Interviewer: How does a nanobody grip a site where exposed hydrophobic side chains lie beside a glycine-rich loop that offers mostly backbone, with charged residues at the edge? Our target is a PAS fold-4 domain-containing protein from Alphaproteobacteria.

The target sequence: MRHPKLKALYGLWLRLCAGGSFPALDGMSPADLRPWLDNMAILGLDETGGYVYRYYSPAYASAFGGDLTGCTLARIAADRAAVLAAEYDAVRADRLPVSRVYTAMFDGEQQTWERLVLPFFDLDGEVSKLLVAAYRVDA

The starting nanobody: QVQLQESGGGLVQAGGSLRLSCAASGSISPRAIVGWYRQAPGKQREFVAISHLELSVYAGSVKGRFTISRDNAKNTVYLQMNSLEPEDTAVYYCNVMQGRGNYWGQGTQVTVSA

Structure prediction before any mutation:
């Protein structure tokens, strides 16, 4: 993991595991997330188990062509949605964070980003939310 | 199921060092979250160190003095404790979180004399 903001966010998630507890997002204040709010999204699950954006940063809305809050992955190009869904499914099954560096075209420009996906748990111990943070990194 | 057994505790003078070991009876995944906690008499159990893969997070009171590590081949988690102070006196507990499991050891006593 390269980006210092993502390292810090990962450290926060790991500290939330202190006491031997799986992290719940409801235990965090918005102030705890302030350093990352411009570079993150939060996904929940609908009643079919599909992913729905519960928070989508305004900077992402500007950078990626619109606010996806309240939307499913169907609003994303099908090939990208499939890659994201597979990564999110893997995080839910593994119950542990994943990071990756990826290169893709955005607005006709090749860009390289680092993405961190963090699982958060409900009272039944199931993954109920995913926090996704991504920062542009130069090659 | 995983059973954890701590060892390496004992009596040491202030400024000394100890290395705690936590041996597991079952396999610990290389991706497991591992941690150390401590409880002094009359106090609540407190966080000491936690680690996942290459990332480690420490309580402020032990940062720079304590190091969490693991040996996956030996199925063992360690806590290296340097520059020990009387305030480090406590029962130290190992914790492993993997899959849906949350496993605790029985604890090992560390006593730091002035």
């Amino acid at each position: 993991m390269r980006h210092p903001k993502l390292k810090a966010l990962y450290g926060l998630w790991l500290r939330l595991c202190a006491g031997g507890s799986f992290p719940a997002l409801d235990g965090m204040s918005p102030a705890d997330l302030r350093p990352w709010l411009d570079n993150m999204a939060i996904l929940g699950l609908d009643e079919t188990g599909g992913y729905v954006y519960r928070y989508y940063s305004p900077a992402y809305a500007s950078a990626f062509g619109g606010d996806l809050t309240g939307c499913t992955l169907a609003r994303i190009a099908a090939d990208r949605a499939a890659v994201l869904a597979a990564e999110y499914d893997a995080v839910r099954a593994d119950r542990l964070p994943v990071s990756r560096v990826y290169t893709a075209m955005f607005d006709g420009e090749q860009q390289t980003w680092e993405r961190l996906v963090l699982p958060f748990f409900d009272l039944d111990g199931e993954v109920s939310k995913l926090l996704v943070a991504a920062y542009r990194v130069d090659a | 199921q995983v059973q954890l057994q701590e060892s390496g505790g004992g009596l040491v003078q202030a400024g000394g060092s100890l290395r705690l070991s936590c041996a597991a009876s079952g396999s610990i995944s290389p991706r497991a979250i591992v941690g150390w906690y401590r409880q002094a008499p009359g106090k609540q159990r407190e966080f000491v160190a936690i680690s996942h893969l290459e990332l480690s997070v420490y309580a402020g009171s032990v940062k720079g003095r304590f190091t969490i590590s693991r040996d996956n081949a030996k199925n063992t988690v360690y806590l290296q404790m340097n520059s020990l102070e009387p305030e480090d006196t406590a029962v130290y507990y190992c914790n492993v979180m993997q899959g849906r499991g949350n496993y605790w050891g029985q604890g090992t006593q560390v006593t730091v004399s002035a």

Designer: The structures and outcomes here are model predictions, so experiments might show something different. Numbering runs sequentially along each chain, without an antibody scheme. Initially, the binder's CDR1 and CDR2 cover the target's helical face around Tyr10 and Leu14, while its framework and CDR3 meet the loop from Ala18 to Phe22. We compare each candidate with the reference, the best design so far.

Interviewer: What do M97H and N102D, both in CDR3, do to the predicted affinity?

Designer: They lower it sharply. The binder's Met97 lies along the target's Gly20, Ser21 and Phe22, whereas histidine keeps only Phe22. Its Asn102 hydrogen-bonds to the Gly20 backbone, which aspartate only grazes. Both mutations loosen the hold on one loop, so I can't divide the blame.

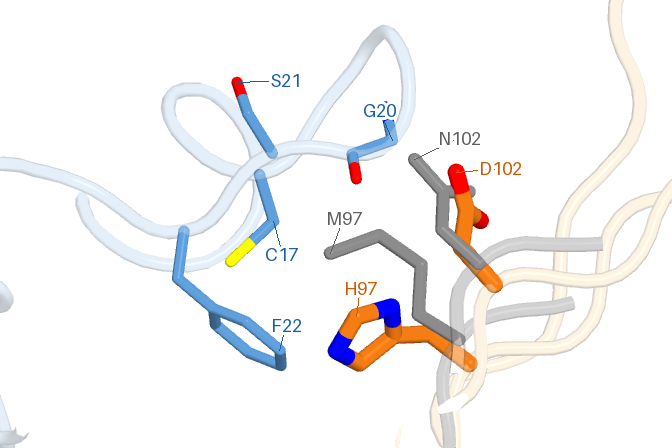
M97H and N102D near the target's Gly20, Ser21 and Phe22, with old side chains gray, new ones orange and target residues blue. Only one of the repeated predictions is pictured each time, with dashes for its possible hydrogen bonds; a bond that most other predictions lack is treated as absent in the text.

Interviewer: Should I expect S51D, in CDR2, to boost binding?

Designer: No, expect a decline. The binder's Ser51 just brushes the target's Leu14, and aspartate finds no lasting partner. The binder's Tyr37 also trades its backbone hydrogen bond with the target's Gly19 for bonds with Cys17 and Ala18. An unpaired charge may be costly here, though the contacts don't settle it.

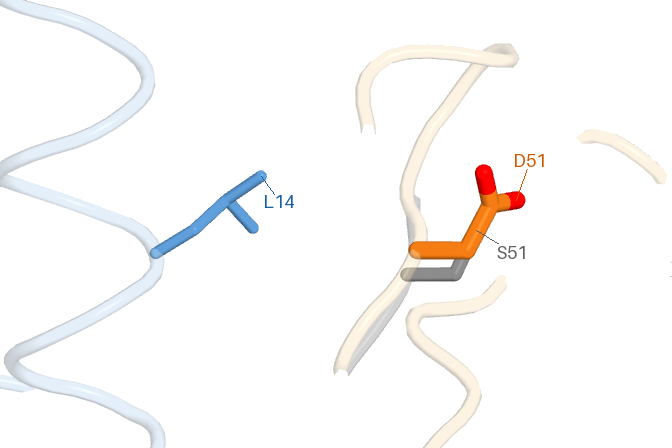
S51D beside the target's Leu14.

Interviewer: Is V57A with G99L a gain or a loss for predicted binding, in your view?

Designer: Seemingly a loss. Val57 in CDR2 rests against the target's Gly11, Leu14 and Arg15, while the smaller alanine scarcely reaches Arg15. In CDR3, Leu99 keeps glycine's backbone hydrogen bond to the target's Arg95 and adds contact with Asp94. Thinner coverage of the helix is a plausible cause, but either mutation could contribute.

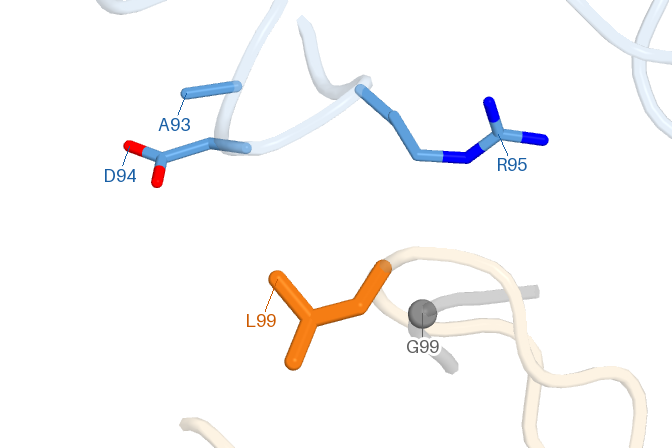
G99L near the target's Ala93, Asp94 and Arg95.

Interviewer: Will H52Q let the binder engage the target more strongly?

Designer: Yes, more strongly, by prediction. His52 in CDR2 hydrogen-bonds to the target's Tyr10 and presses against Tyr10, Leu14 and Leu96. Glutamine keeps only the hydrogen bond, so the contacts don't explain the gain. Perhaps a flexible amide makes that bond more comfortably than a ring. This candidate becomes the reference.

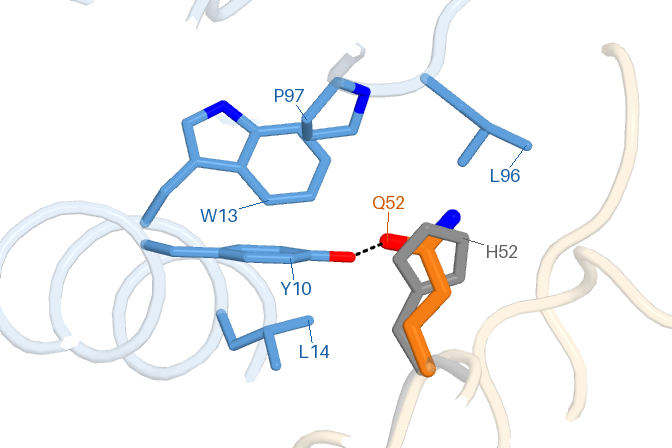
H52Q among the target's Tyr10, Trp13, Leu14, Leu96 and Pro97.

Interviewer: Does Q52F leave predicted binding unchanged?

Designer: No, it goes down a long way. Phenylalanine touches the target's Tyr10, Leu14, Leu96 and Pro97, but cannot make glutamine's hydrogen bond to Tyr10. The binder's Ile33 also loses the target's Leu14. I infer that the polar link is worth more than added hydrophobic surface.

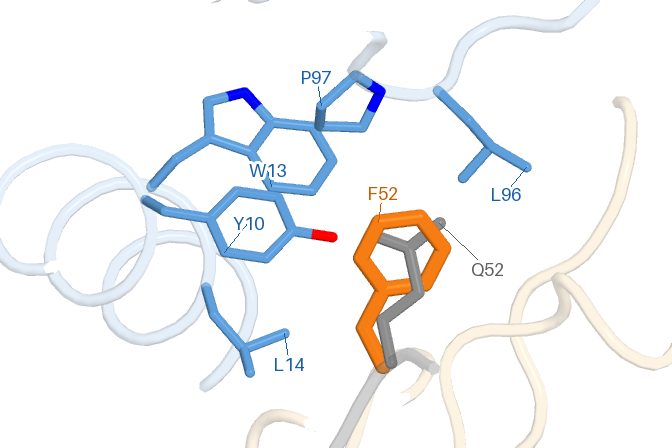
Q52F among the target's Tyr10, Trp13, Leu14, Leu96 and Pro97.

Interviewer: What does R31W, in CDR1, do to the modelled affinity?

Designer: It lowers it greatly. In the reference, the binder's Arg31 forms a salt bridge with the target's Asp94, leans on Leu96 and hydrogen-bonds to the Pro97 backbone. Tryptophan retains only Leu96. Arginine's long stem and charged tip seem to serve a mixed patch that the bulky ring only partly satisfies.

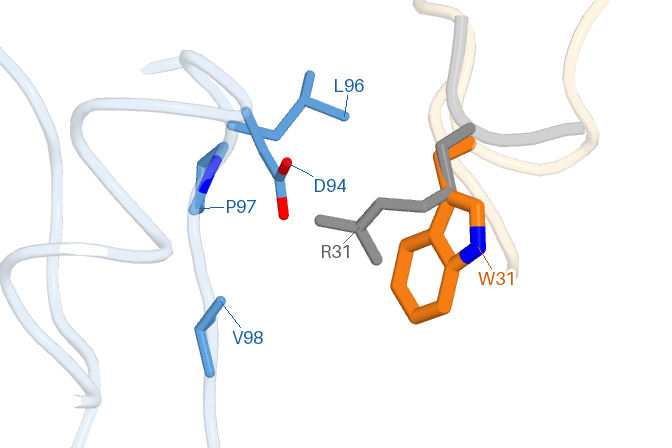
R31W near the target's Asp94, Leu96, Pro97 and Val98.

Interviewer: Should I expect a boost from Q52V?

Designer: No, a decline is predicted. Valine sits against the target's Tyr10 and Leu14 without the hydrogen bond, and the binder's Ile33 and Leu55 both lose Leu14. A small and a large nonpolar side chain both fall short of glutamine, which suggests that polarity matters here.

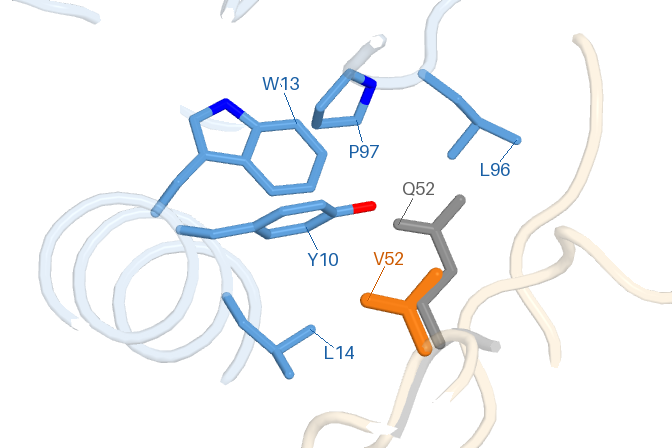
Q52V among the target's Tyr10, Trp13, Leu14, Leu96 and Pro97.

Interviewer: Do N95Q and G99L, together in CDR3, make a gain or a loss?

Designer: Seemingly a loss in predicted binding. The binder's Asn95 hardly meets the target's Gly20, while the longer glutamine hydrogen-bonds to its backbone. Leu99 again adds the target's Asp94 and preserves the bond to Arg95. Those additions don't explain a decline. Both candidates with G99L fare worse, so the loop may need glycine's flexibility, but that mutation never appears alone.

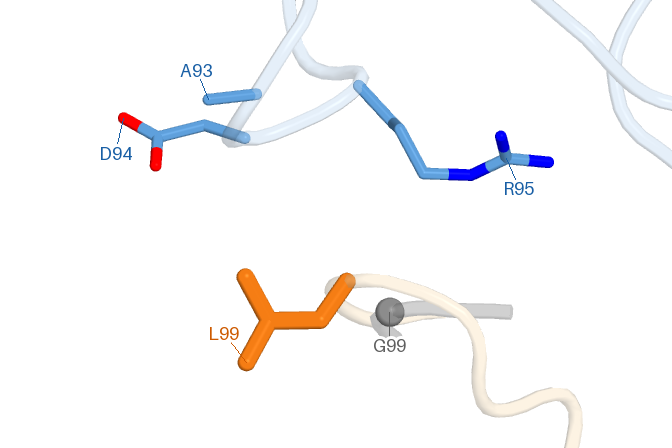
G99L beside the target's Ala93, Asp94 and Arg95.

Interviewer: Will I50F with G101Y let the binder engage more strongly?

Designer: No, far less strongly in the prediction. Ile50 in CDR2 nestles against the target's Leu14 and Cys17, and phenylalanine keeps only Leu14. Position 101 in CDR3 merely skims the target's Phe22 as either residue. The binder's Arg31, Phe47 and Leu55 lose their links to the target's Pro97, Ala18 and Leu14, respectively. Crowding at 50 could do that, though the mutations come as a pair.

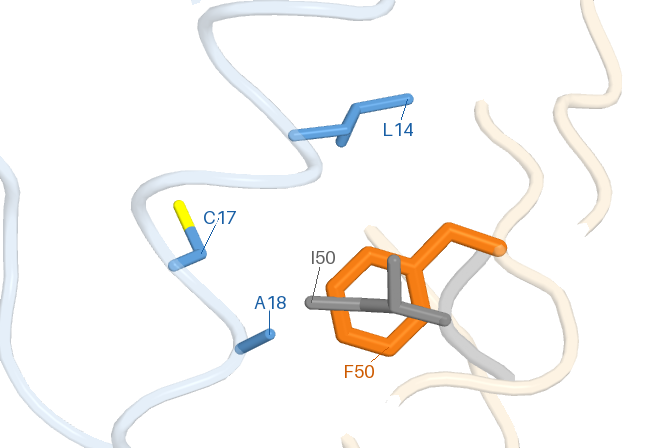
I50F near the target's Leu14, Cys17 and Ala18.

Interviewer: Does I50Y alone leave binding unchanged?

Designer: No, predicted binding drops steeply. Tyrosine also keeps the target's Leu14 and gives up Cys17, and the binder shifts its pose. New contacts form, including a hydrogen bond from the binder's Gln52 to the target's Pro97 backbone, but the same links from Arg31, Phe47 and Leu55 vanish. An aromatic ring seems to fit this spot poorly.

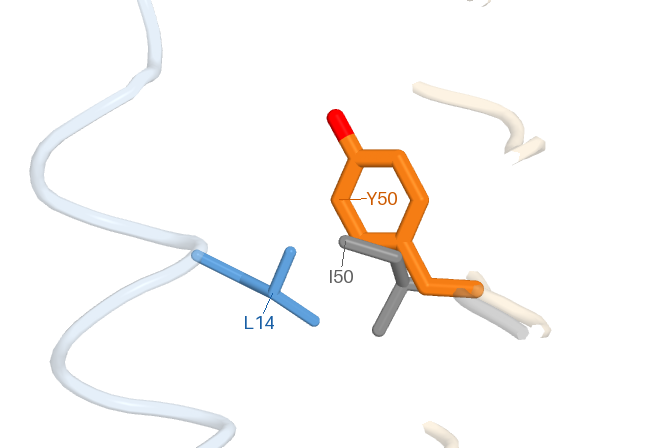
I50Y beside the target's Leu14, with the old binder laid onto the new pose.

Interviewer: What does R31L do to affinity?

Designer: It lowers the predicted affinity considerably. Leucine preserves contact with the target's Leu96, but has nothing to offer Asp94 or the Pro97 backbone. Since tryptophan loses the same interactions, arginine's polar end looks like the valuable part.

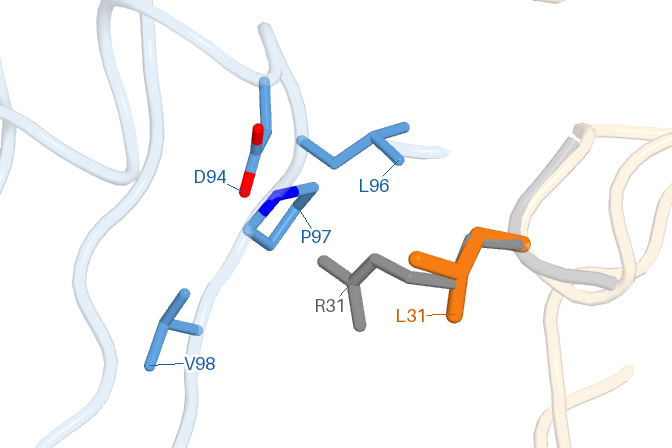
R31L near the target's Asp94, Leu96, Pro97 and Val98.

Interviewer: Should I expect N102T, in CDR3, to boost binding?

Designer: Yes, a boost is predicted. Threonine, like asparagine, lies against the target's Gly20 and hydrogen-bonds to its backbone, so the contacts show no reason for the gain. Its branched side chain might steady the strand while keeping a hydrogen-bond donor, which aspartate's side chain lacks. The candidate is the new reference, carrying H52Q and N102T.

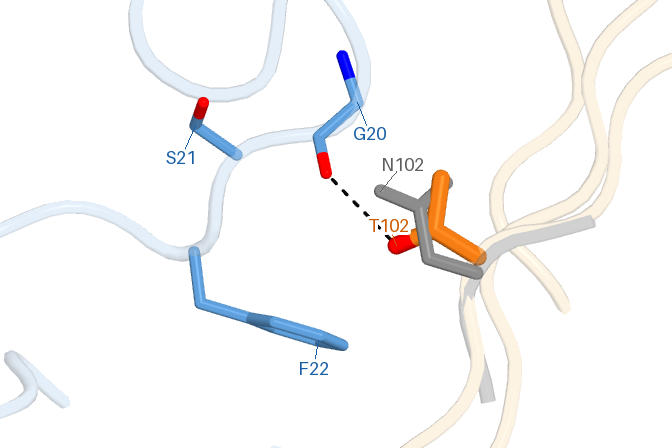
N102T beside the target's Gly20, Ser21 and Phe22.

Interviewer: In your view, is I33Q with R100L a gain or a loss?

Designer: Seemingly a heavy loss in predicted binding. Ile33 in CDR1 fits against the target's Trp13, Leu14 and Leu96. Arg100 in CDR3 forms a salt bridge with the target's Glu126, despite lying against the like-charged Arg95. The candidate has no reliable placement, so I can't describe new contacts. Putting an amide on a hydrophobic patch could hurt, as could removing the salt bridge.

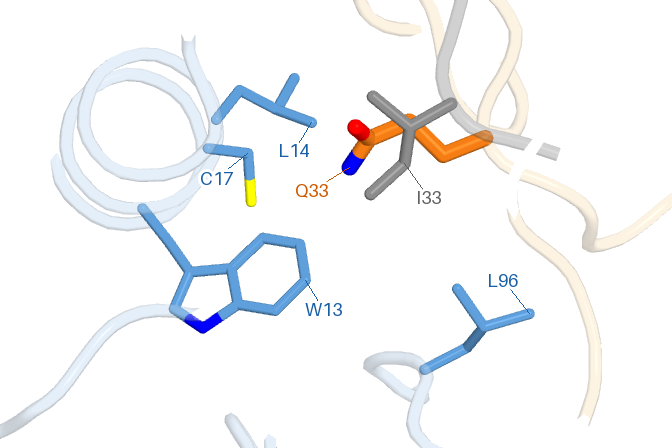
I33Q with the target's Trp13, Leu14, Cys17 and Leu96.

Interviewer: Will L53D and L55I, both in CDR2, let the binder engage more strongly?

Designer: Yes, the prediction says more strongly. Position 53 is only just in reach of the target's Tyr10 either way, and Ile55 covers Tyr10 and Leu14 as leucine does. The differences lie next door, where the binder's Gln52 now also rests on Tyr10 and its Glu54 hydrogen-bonds to the target's Met1 backbone. The loop may seat better, though neither mutation can take sole credit. Both join the reference.

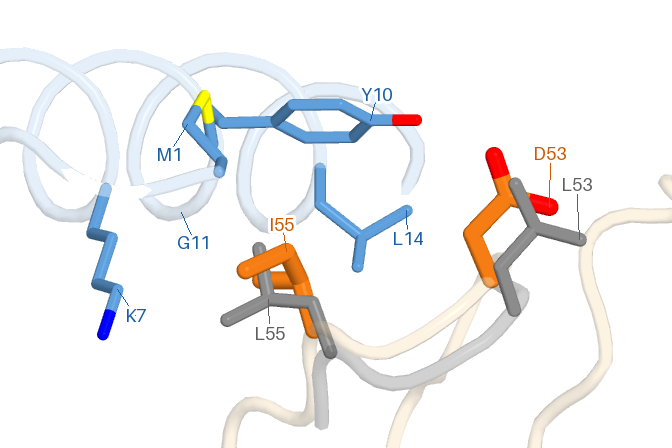
L53D and L55I near the target's Met1, Lys7, Tyr10, Gly11 and Leu14.

Interviewer: Does I50M leave binding unchanged?

Designer: Yes, predicted binding is essentially unchanged. Methionine keeps isoleucine's contacts with the target's Leu14 and Cys17 and adds Ala18, while the binder's Trp104 loses the target's Gly19. A flexible aliphatic chain apparently fits where rings struggle. The reference keeps Ile50.

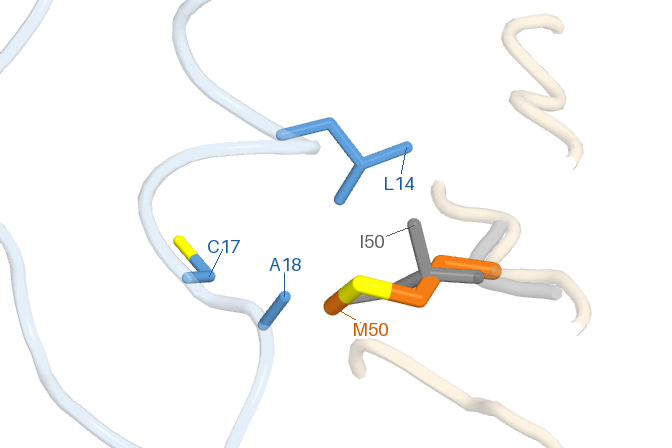
I50M near the target's Leu14, Cys17 and Ala18.

Interviewer: Which design comes out best overall?

Designer: The one with H52Q, L53D, L55I and N102T. It is predicted to bind far better than the starting nanobody, and its modelled interface is a confident one.

Its sequence: QVQLQESGGGLVQAGGSLRLSCAASGSISPRAIVGWYRQAPGKQREFVAISQDEISVYAGSVKGRFTISRDNAKNTVYLQMNSLEPEDTAVYYCNVMQGRGTYWGQGTQVTVSA

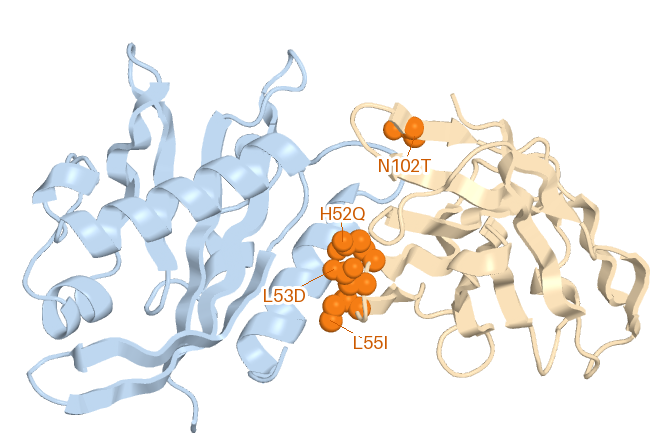
The final complex, with the target pale blue, the binder pale orange and side chains that differ from the start as orange spheres.

Interviewer: So what does this target want from a binder?

Designer: The predictions favor aliphatic cover for the target's helical face, supplied by the binder's Ile33, Ile55 and Val57, with isoleucine or methionine at 50. Beside that, they favor glutamine at 52 to hydrogen-bond with the target's Tyr10. They also favor arginine at 31, which reaches the target's Leu96 and Pro97 backbone, although its salt bridge to Asp94 is absent from the final model.

Along the target's glycine-rich loop, threonine is preferred at binder position 102 for the Gly20 backbone, alongside Met97 and the framework's Tyr37, Phe47 and Trp104. The binder's Gly99 and Arg100 hold the target's Arg95 and Glu126. Evidence for keeping 33, 57, 97, 99 and 100 comes only from paired mutations, so it is less certain.

The predictions argue against aromatic rings at binder position 50, aspartate at 51, and hydrophobic replacements at 31 or 52. Extra contact alone doesn't reliably help, especially when it costs a hydrogen bond.